Mutations in a minibinder against a Burkholderiales RND transporter

The starting design is a 73-residue minibinder that lays its second and third helices against strands and loops of an RND transporter from Burkholderiales. All structures and outcomes here are computed, and none has been tested in the laboratory.

Target, possibly one domain of the transporter: MKTLHPLALAAVLLASSVGAQQAPQGGEHSSHHPPGAAAAAPQSEGEVRKVDLEQGKVTLRHGPLANLDMPAMTMVFTAADPKLLEGLKQGDKVRFTADKKDGSYFVTAIEAAK

Starting design: SARAMAKAIAKELGKHLSPGEQELLEEFIYQLIRNIRRLRALLRAGPKNRRAIRITIMLITINIEFIMLILFA

Predicted complex (target, then binder):
């Protein structure tokens, strides 16, 4: 049973979201910079079963995805950038990088393989 | 067989889908049936298969999500 926590609705924390603390109270002088994206993630192999350019989705029959602990299967991925799917067609053999975010599966890189 | 059952279910549920979409629906249903059978076998084999059980549950969840996506998107 989902329950709403009344504590989550408390407005007491509103003041901390004002962002008016222009003092360098963000901690250390060297502010955190976003780290580079994960190094070259291992590429996986697959075959294109369907491309949906309008929704930015691609259906792949793929081999094992070690980075996601996933065996070979067919599934639908959302392209991180719909331009990645341009030029792909049903039947193409591909190499791709998959990732998982917020329960959804994405391709962050995909290219035709020989 | 699991493939024949998946084909029959996909034909019945996917009457509004294009032939290509019906083919994908059949594939997702086939995967679901196989994964449910695998989960049952893993549970009968006992507790040492915890990782395989977790992965198989994840796969079943994925199968269901894509079946719903293709039927109702």
């Amino acid at each position: 049973m989902k329950t709403l926590h009344p504590l989550a609705l408390a407005a007491v924390l509103l003041a901390s979201s004002v962002g008016a603390q222009q003092a360098p109270q963000g901690g250390e002088h060297s502010s955190h910079h976003p780290p580079g994206a994960a190094a070259a993630a291992p590429q996986s192999e697959g075959e294109v079963r369907k491309v949906d350019l309008e929704q930015g989705k691609v259906t792949l029959r793929h081999g094992p995805l070690a980075n996601l602990d996933m065996p070979a299967m067919t599934m639908v991925f959302t392209a991180a950038d719909p331009k990645l799917l341009e030029g792909l067609k049903q039947g193409d053999k591909v190499r791709f990088t998959a990732d998982k975010k917020d329960g959804s599966y994405f391709v962050t890189a995909i290219e035709a393989a020989k | 067989s699991a493939r024949a059952m998946a084909k029959a279910i996909a034909k019945e549920l996917g009457k509004h889908l294009s032939p290509g979409e019906q083919e994908l629906l059949e594939e997702f249903i086939y995967q679901l049936i196989r994964n449910i059978r695998r989960l049952r076998a893993l549970l009968r084999a006992g507790p040492k298969n915890r990782r395989a059980i977790r992965i198989t549950i994840m796969l079943i969840t994925i199968n269901i999500e894509f079946i719903m996506l293709i039927l109702f998107a």

On binder helix 2, E21 forms a salt bridge with target K50, L24 rests against target R49, K50 and T59, and E27, F28 and Q31 gather around target T74. On helix 3, R51 and I55 meet target D69, L59 touches target P71, I62 touches target Y105, and F66 covers target M75 and V76. Each step makes one mutation in the parent sequence, the best binder so far.

1. What does N63->Y do on helix 3? It gives a poorer predicted binder. N63 only grazes target M73, and with tyrosine the model cannot place the binder reliably. The rigid ring may be hard to accommodate here.

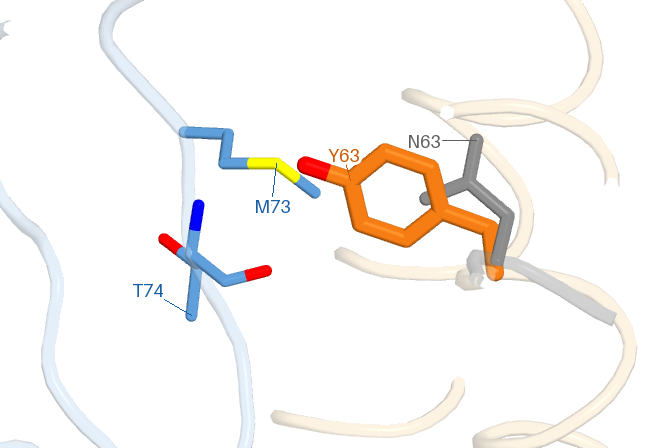
N63->Y laid onto the parent's pose, with the old side chain gray, the new one orange and target M73 and T74 blue. Each close-up shows one of several predicted models, with close polar atoms joined by dashes; only those that persist from model to model count as bonds in the text.

2. How does L24->S fare on helix 2? Predicted affinity falls sharply. Leucine lies against target R49, K50 and T59, whereas the serine variant has no dependable pose. Serine is probably too small and polar to cover the carbon portions of those side chains.

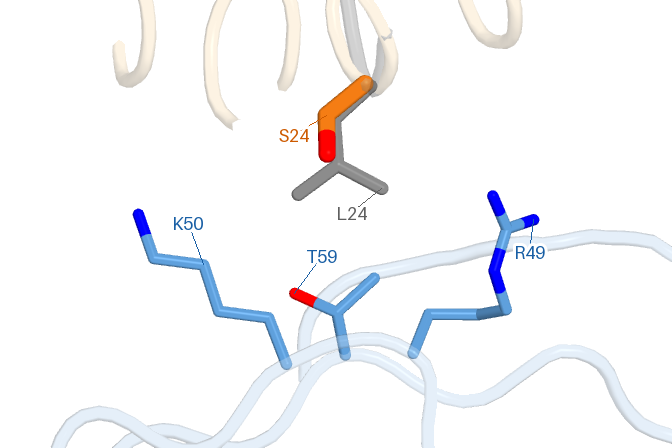
L24->S laid onto the parent's pose, beside target R49, K50 and T59.

3. What follows from F66->V on helix 3? By the model, the design is much less likely to bind. The ring sits on target M75 and V76, and with valine no clear arrangement emerges. Valine may give up those contacts without supplying another interaction in return.

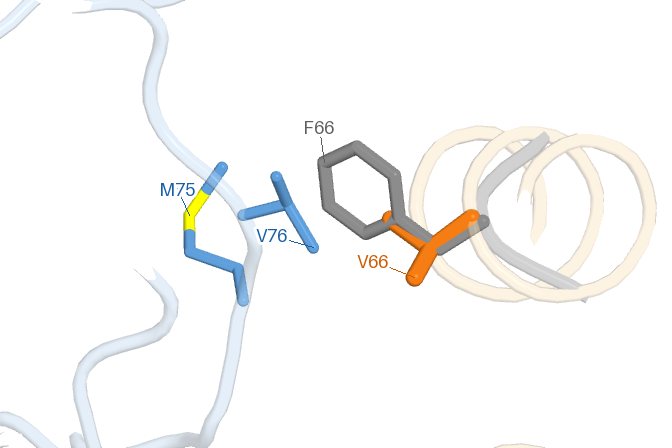
F66->V laid onto the parent's pose, near target M75 and V76.

4. Does E21->D on helix 2 make a difference? Predicted affinity rises, and D21 joins the parent sequence. Both acids form a salt bridge with target K50, so the contacts alone do not explain the gain. The shorter aspartate may lose less freedom of movement on pairing.

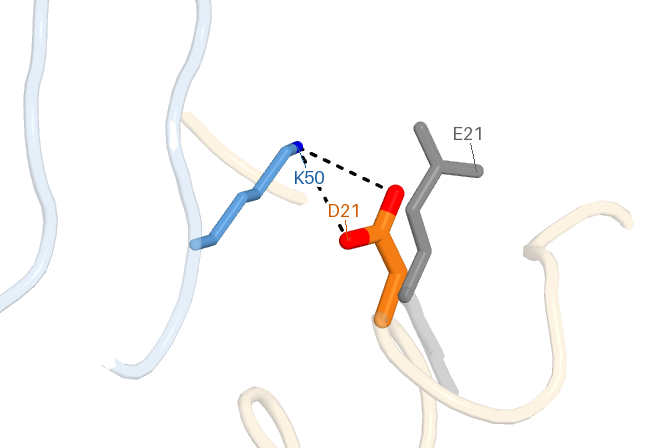
E21->D beside target K50.

5. What is the effect of E27->S, further along helix 2? The variant is a poorer predicted binder. In the parent sequence, E27 pairs with target R49 and both touches and hydrogen-bonds to target T74. Serine holds none of these, and binder L59 also loses contact with target M73. The acid's charge and reach both plausibly matter.

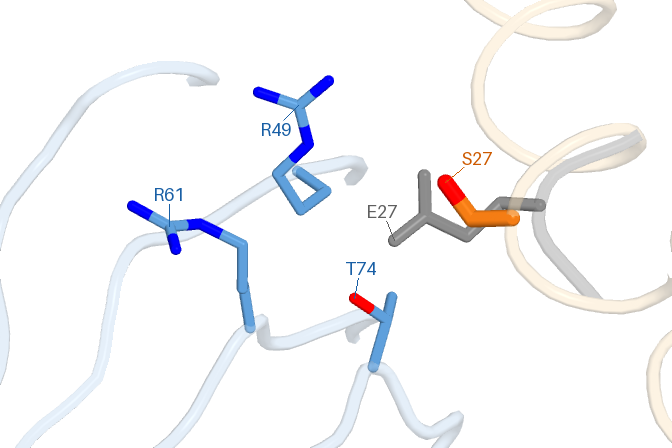
E27->S with target R49, R61 and T74.

6. What happens with I55->R on helix 3? It makes a better predicted binder, and R55 is carried forward. Isoleucine merely leans on D69 in a target loop. In a shifted pose, arginine forms a salt bridge with that acid and a hydrogen bond to its backbone, which likely suits a charged loop better.

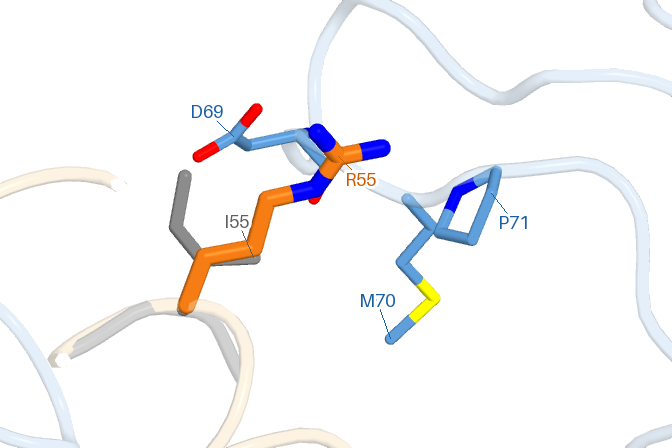
I55->R near target D69, M70 and P71, with the old binder laid onto the new pose.

7. How does L59->F compare, one turn along? Predicted affinity is about the same, so L59 stays. Leucine touches target P71 and M73, while phenylalanine touches M70 and P71. The pose moves and binder Q31 settles against target T74, in what looks like an even exchange of contacts.

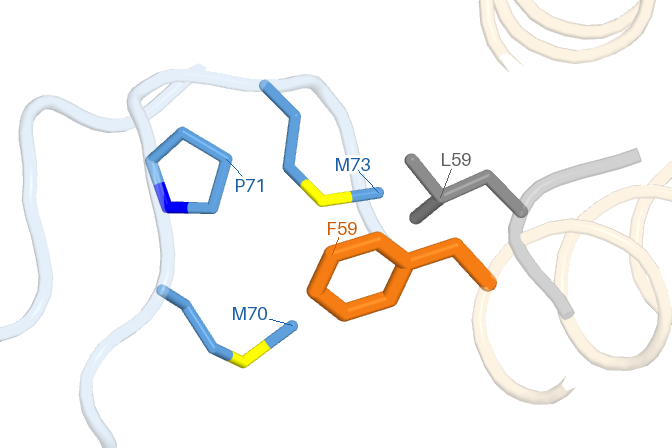
L59->F among target M70, P71 and M73.

8. What comes of P47->W in a binder loop? The model finds it about as likely to bind, and P47 remains. Neither residue keeps a lasting contact with the target, so the large ring apparently has nothing to contribute.

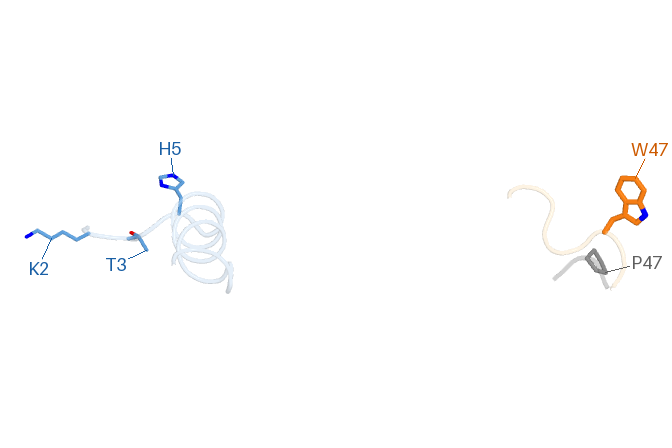
P47->W with target K2, T3 and H5.

9. Where does F66->K leave the design? It is less likely to bind, by the model. Lysine still lies along target M75 and V76, but the binder shifts and its L69 loses touch with V76. A positive charge may be a poor match for this stretch of strand.

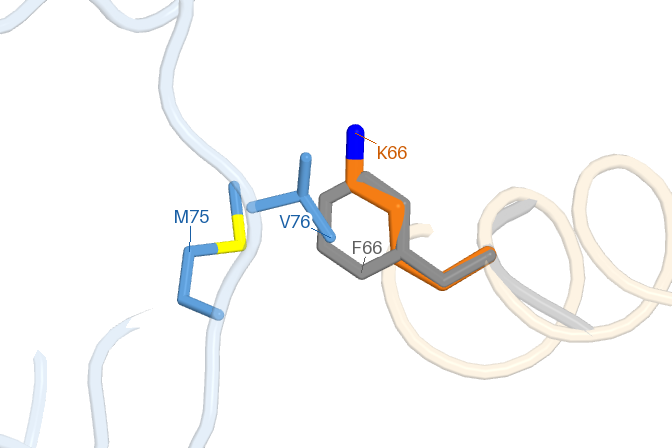
F66->K near target M75 and V76, with the old binder laid onto the new pose.

10. What does L24->R do on helix 2? It yields a much poorer predicted binder, with no trustworthy pose. Leucine's place against target R49, K50 and T59 would put arginine beside two positive charges, so repulsion and crowding are both plausible.

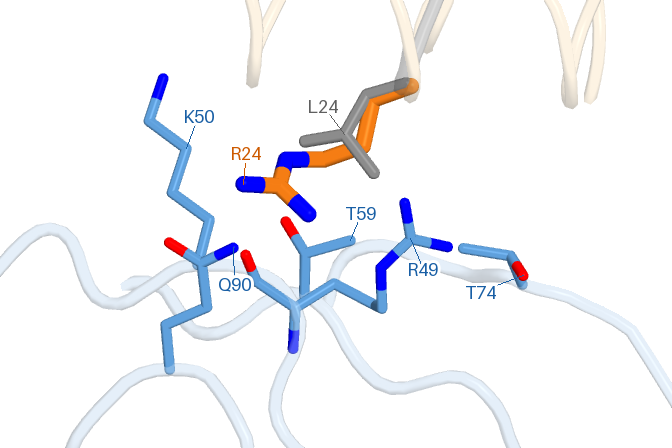
L24->R laid onto the parent's pose, among target R49, K50, T59, T74 and Q90.

11. Does I57->Y on helix 3 change the prediction? Predicted affinity holds roughly level, and I57 is retained. Neither side chain engages the target steadily. The pose shifts and binder E27 comes off target T74, at no evident net cost.

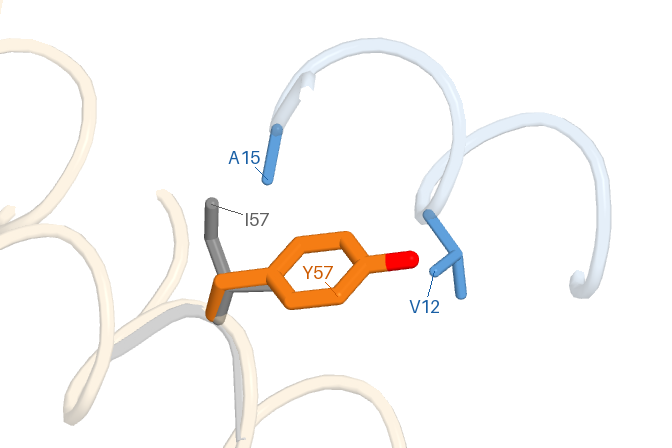
I57->Y near target V12 and A15, with the old binder laid onto the new pose.

12. What about K48->E, a charge reversal in a binder loop? It is a comparable predicted binder and is not adopted. Although the pose moves, neither residue has a regular partner on the target, which probably explains why the charge matters little.

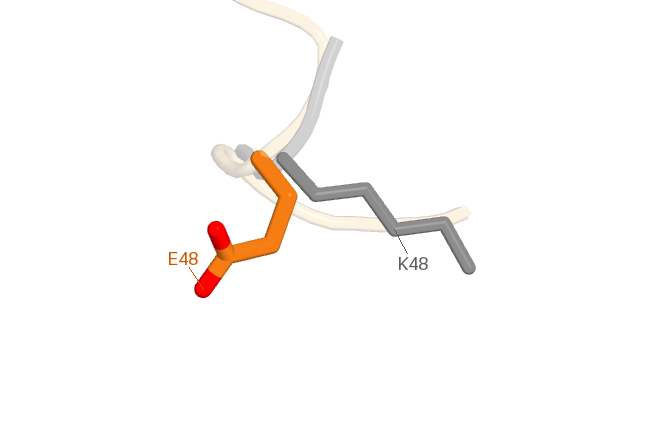
K48->E with the old binder laid onto the new pose and no target residue close enough to draw.

13. How does N63->M fare on helix 3? Computed affinity is essentially unchanged, so N63 stays. In a shifted pose, methionine rests against target M73, which asparagine only brushes. A flexible chain may fit where tyrosine's ring does not, but the fuller contact brings no clear gain.

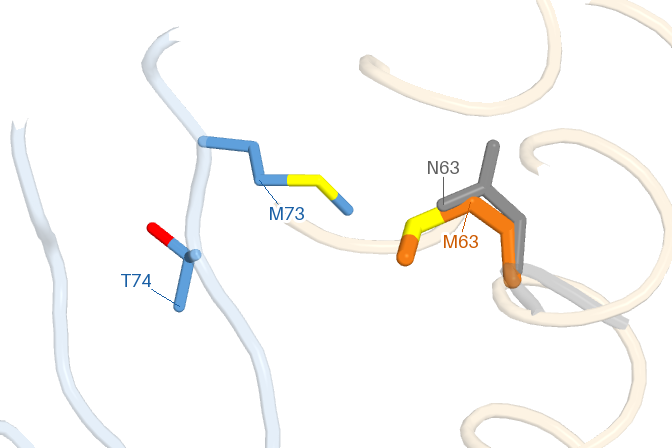
N63->M near target M73 and T74, with the old binder laid onto the new pose.

14. What results from L24->W? The design becomes far less likely to bind, by the model. Leucine's fit against target R49, K50 and T59 gives way to an uncertain pose. Together with serine and arginine, tryptophan suggests that this spot needs moderate size as well as nonpolar character.

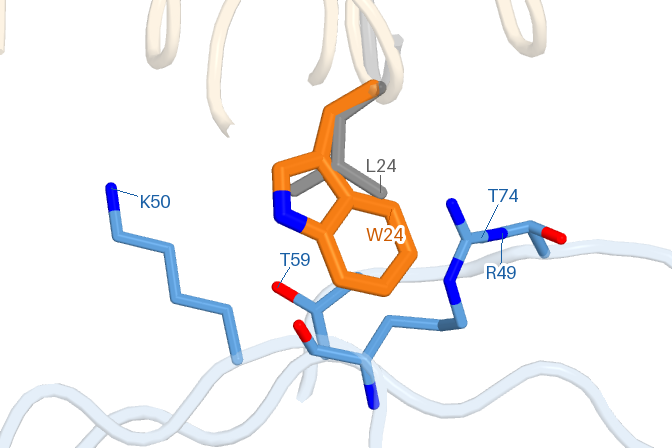
L24->W laid onto the parent's pose, beside target R49, K50, T59 and T74.

15. What is the effect of F28->R on helix 2? Predicted affinity drops steeply. In the parent sequence the ring covers target T74 and V76, while the arginine variant cannot be placed with confidence. A flexible, charged chain is probably a poor substitute on this largely nonpolar patch.

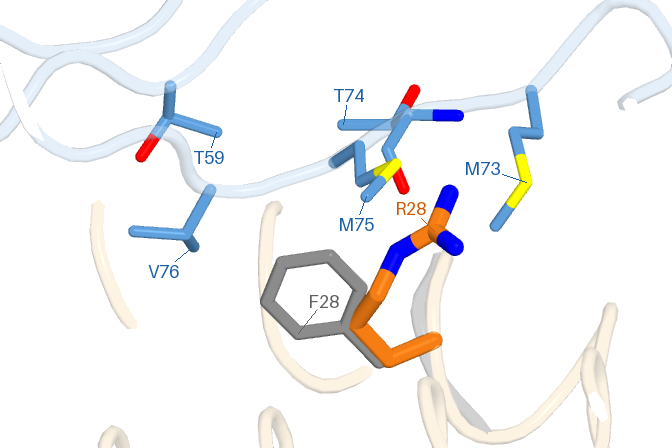
F28->R laid onto the parent's pose, near target T59, M73, T74, M75 and V76.

16. How does Q31->E on helix 2 compare? The two are similar predicted binders, and Q31 is kept. Glutamate also hydrogen-bonds to the backbone of target T74, and it touches target M73 as the pose shifts. Keeping a backbone bond may be why either residue serves.

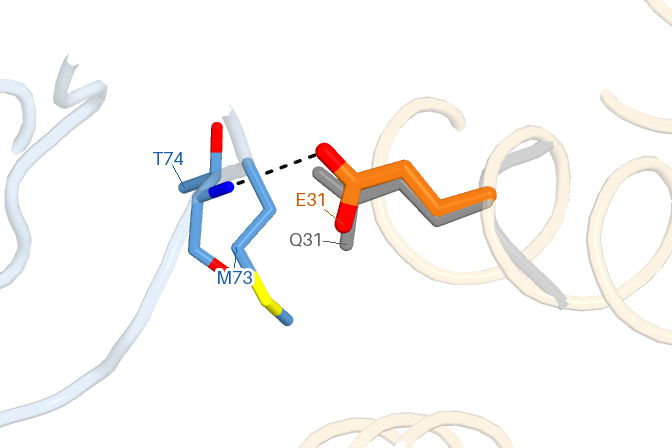
Q31->E near target M73 and T74, with the old binder laid onto the new pose.

17. What happens with E27->H? It is a far poorer predicted binder. E27 now simply rests on target T74, and histidine keeps that contact and adds a hydrogen bond in a shifted pose, so the contacts do not account for the loss. Like serine, histidine removes a negative charge near target R49, which may matter.

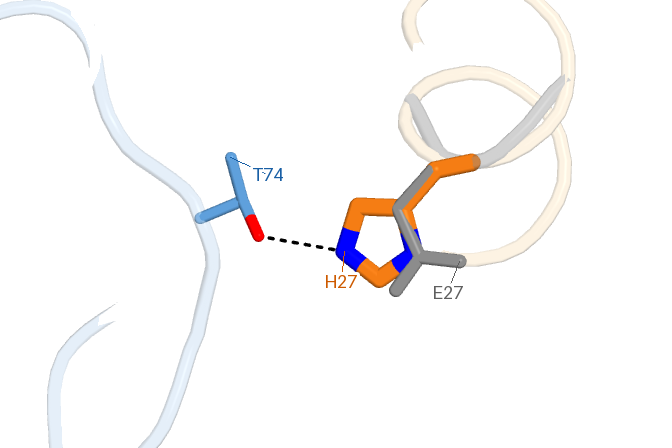
E27->H beside target T74, with the old binder laid onto the new pose.

18. What does F66->D do on helix 3? Predicted affinity rises greatly, and D66 enters the parent sequence. Aspartate gives up the ring's contact with target M75, but still touches target V76 and hydrogen-bonds to its backbone. Binder F28 also gains contact with target T59. A short acid can accept a bond from an exposed backbone NH, which may explain its advantage over phenylalanine, valine and lysine.

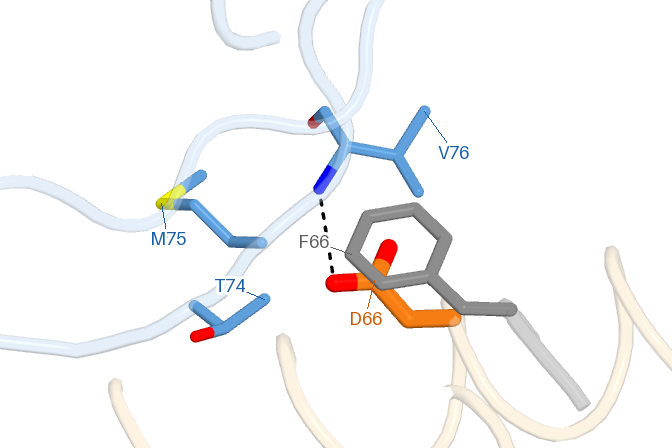
F66->D with target T74, M75 and V76.

The best design of the series carries E21->D, I55->R and F66->D. It is a far better predicted binder than the start, with a confidently modelled interface.

Final design: SARAMAKAIAKELGKHLSPGDQELLEEFIYQLIRNIRRLRALLRAGPKNRRAIRRTIMLITINIEDIMLILFA

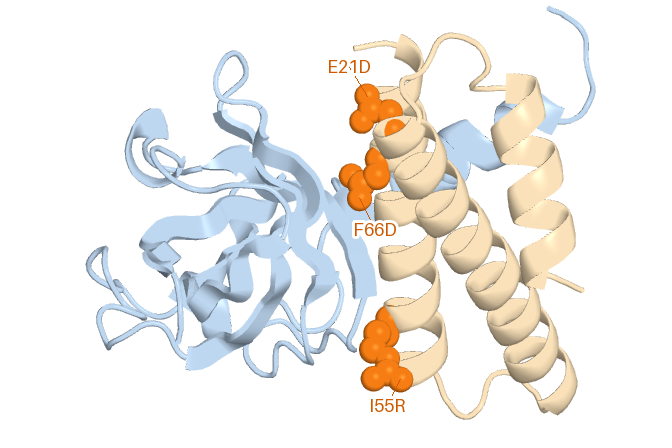
The whole final complex, with the target pale blue, the binder pale orange and the side chains that differ from the start as orange spheres.

On binder helix 2, the predictions favor a nonpolar center with acids nearby. Position 24 prefers leucine against target R49, K50 and T59, and position 28 prefers phenylalanine to arginine over target T59, T74 and V76. Binder D21 and E23 pair with target K50 and R49 respectively, though E23 is never varied. Position 27 does best as glutamate, and either glutamine or glutamate at 31 reaches the backbone of target T74.

On helix 3, the predictions favor polar side chains that meet specific partners: arginine at 55 for target D69, and aspartate at 66 for the backbone of target V76. Position 59 accepts leucine or phenylalanine against target P71. Binder I62 rests on target M75 and Y105, and binder L69 on target K57 and V76, both without tested alternatives.

The model disfavors a tiny, charged or oversized residue at 24, loss of the acid at 27, arginine at 28, tyrosine at 63, and valine or lysine at 66. The mutations at binder positions 47, 48 and 57, which lack steady target contacts, leave predicted affinity about where it is.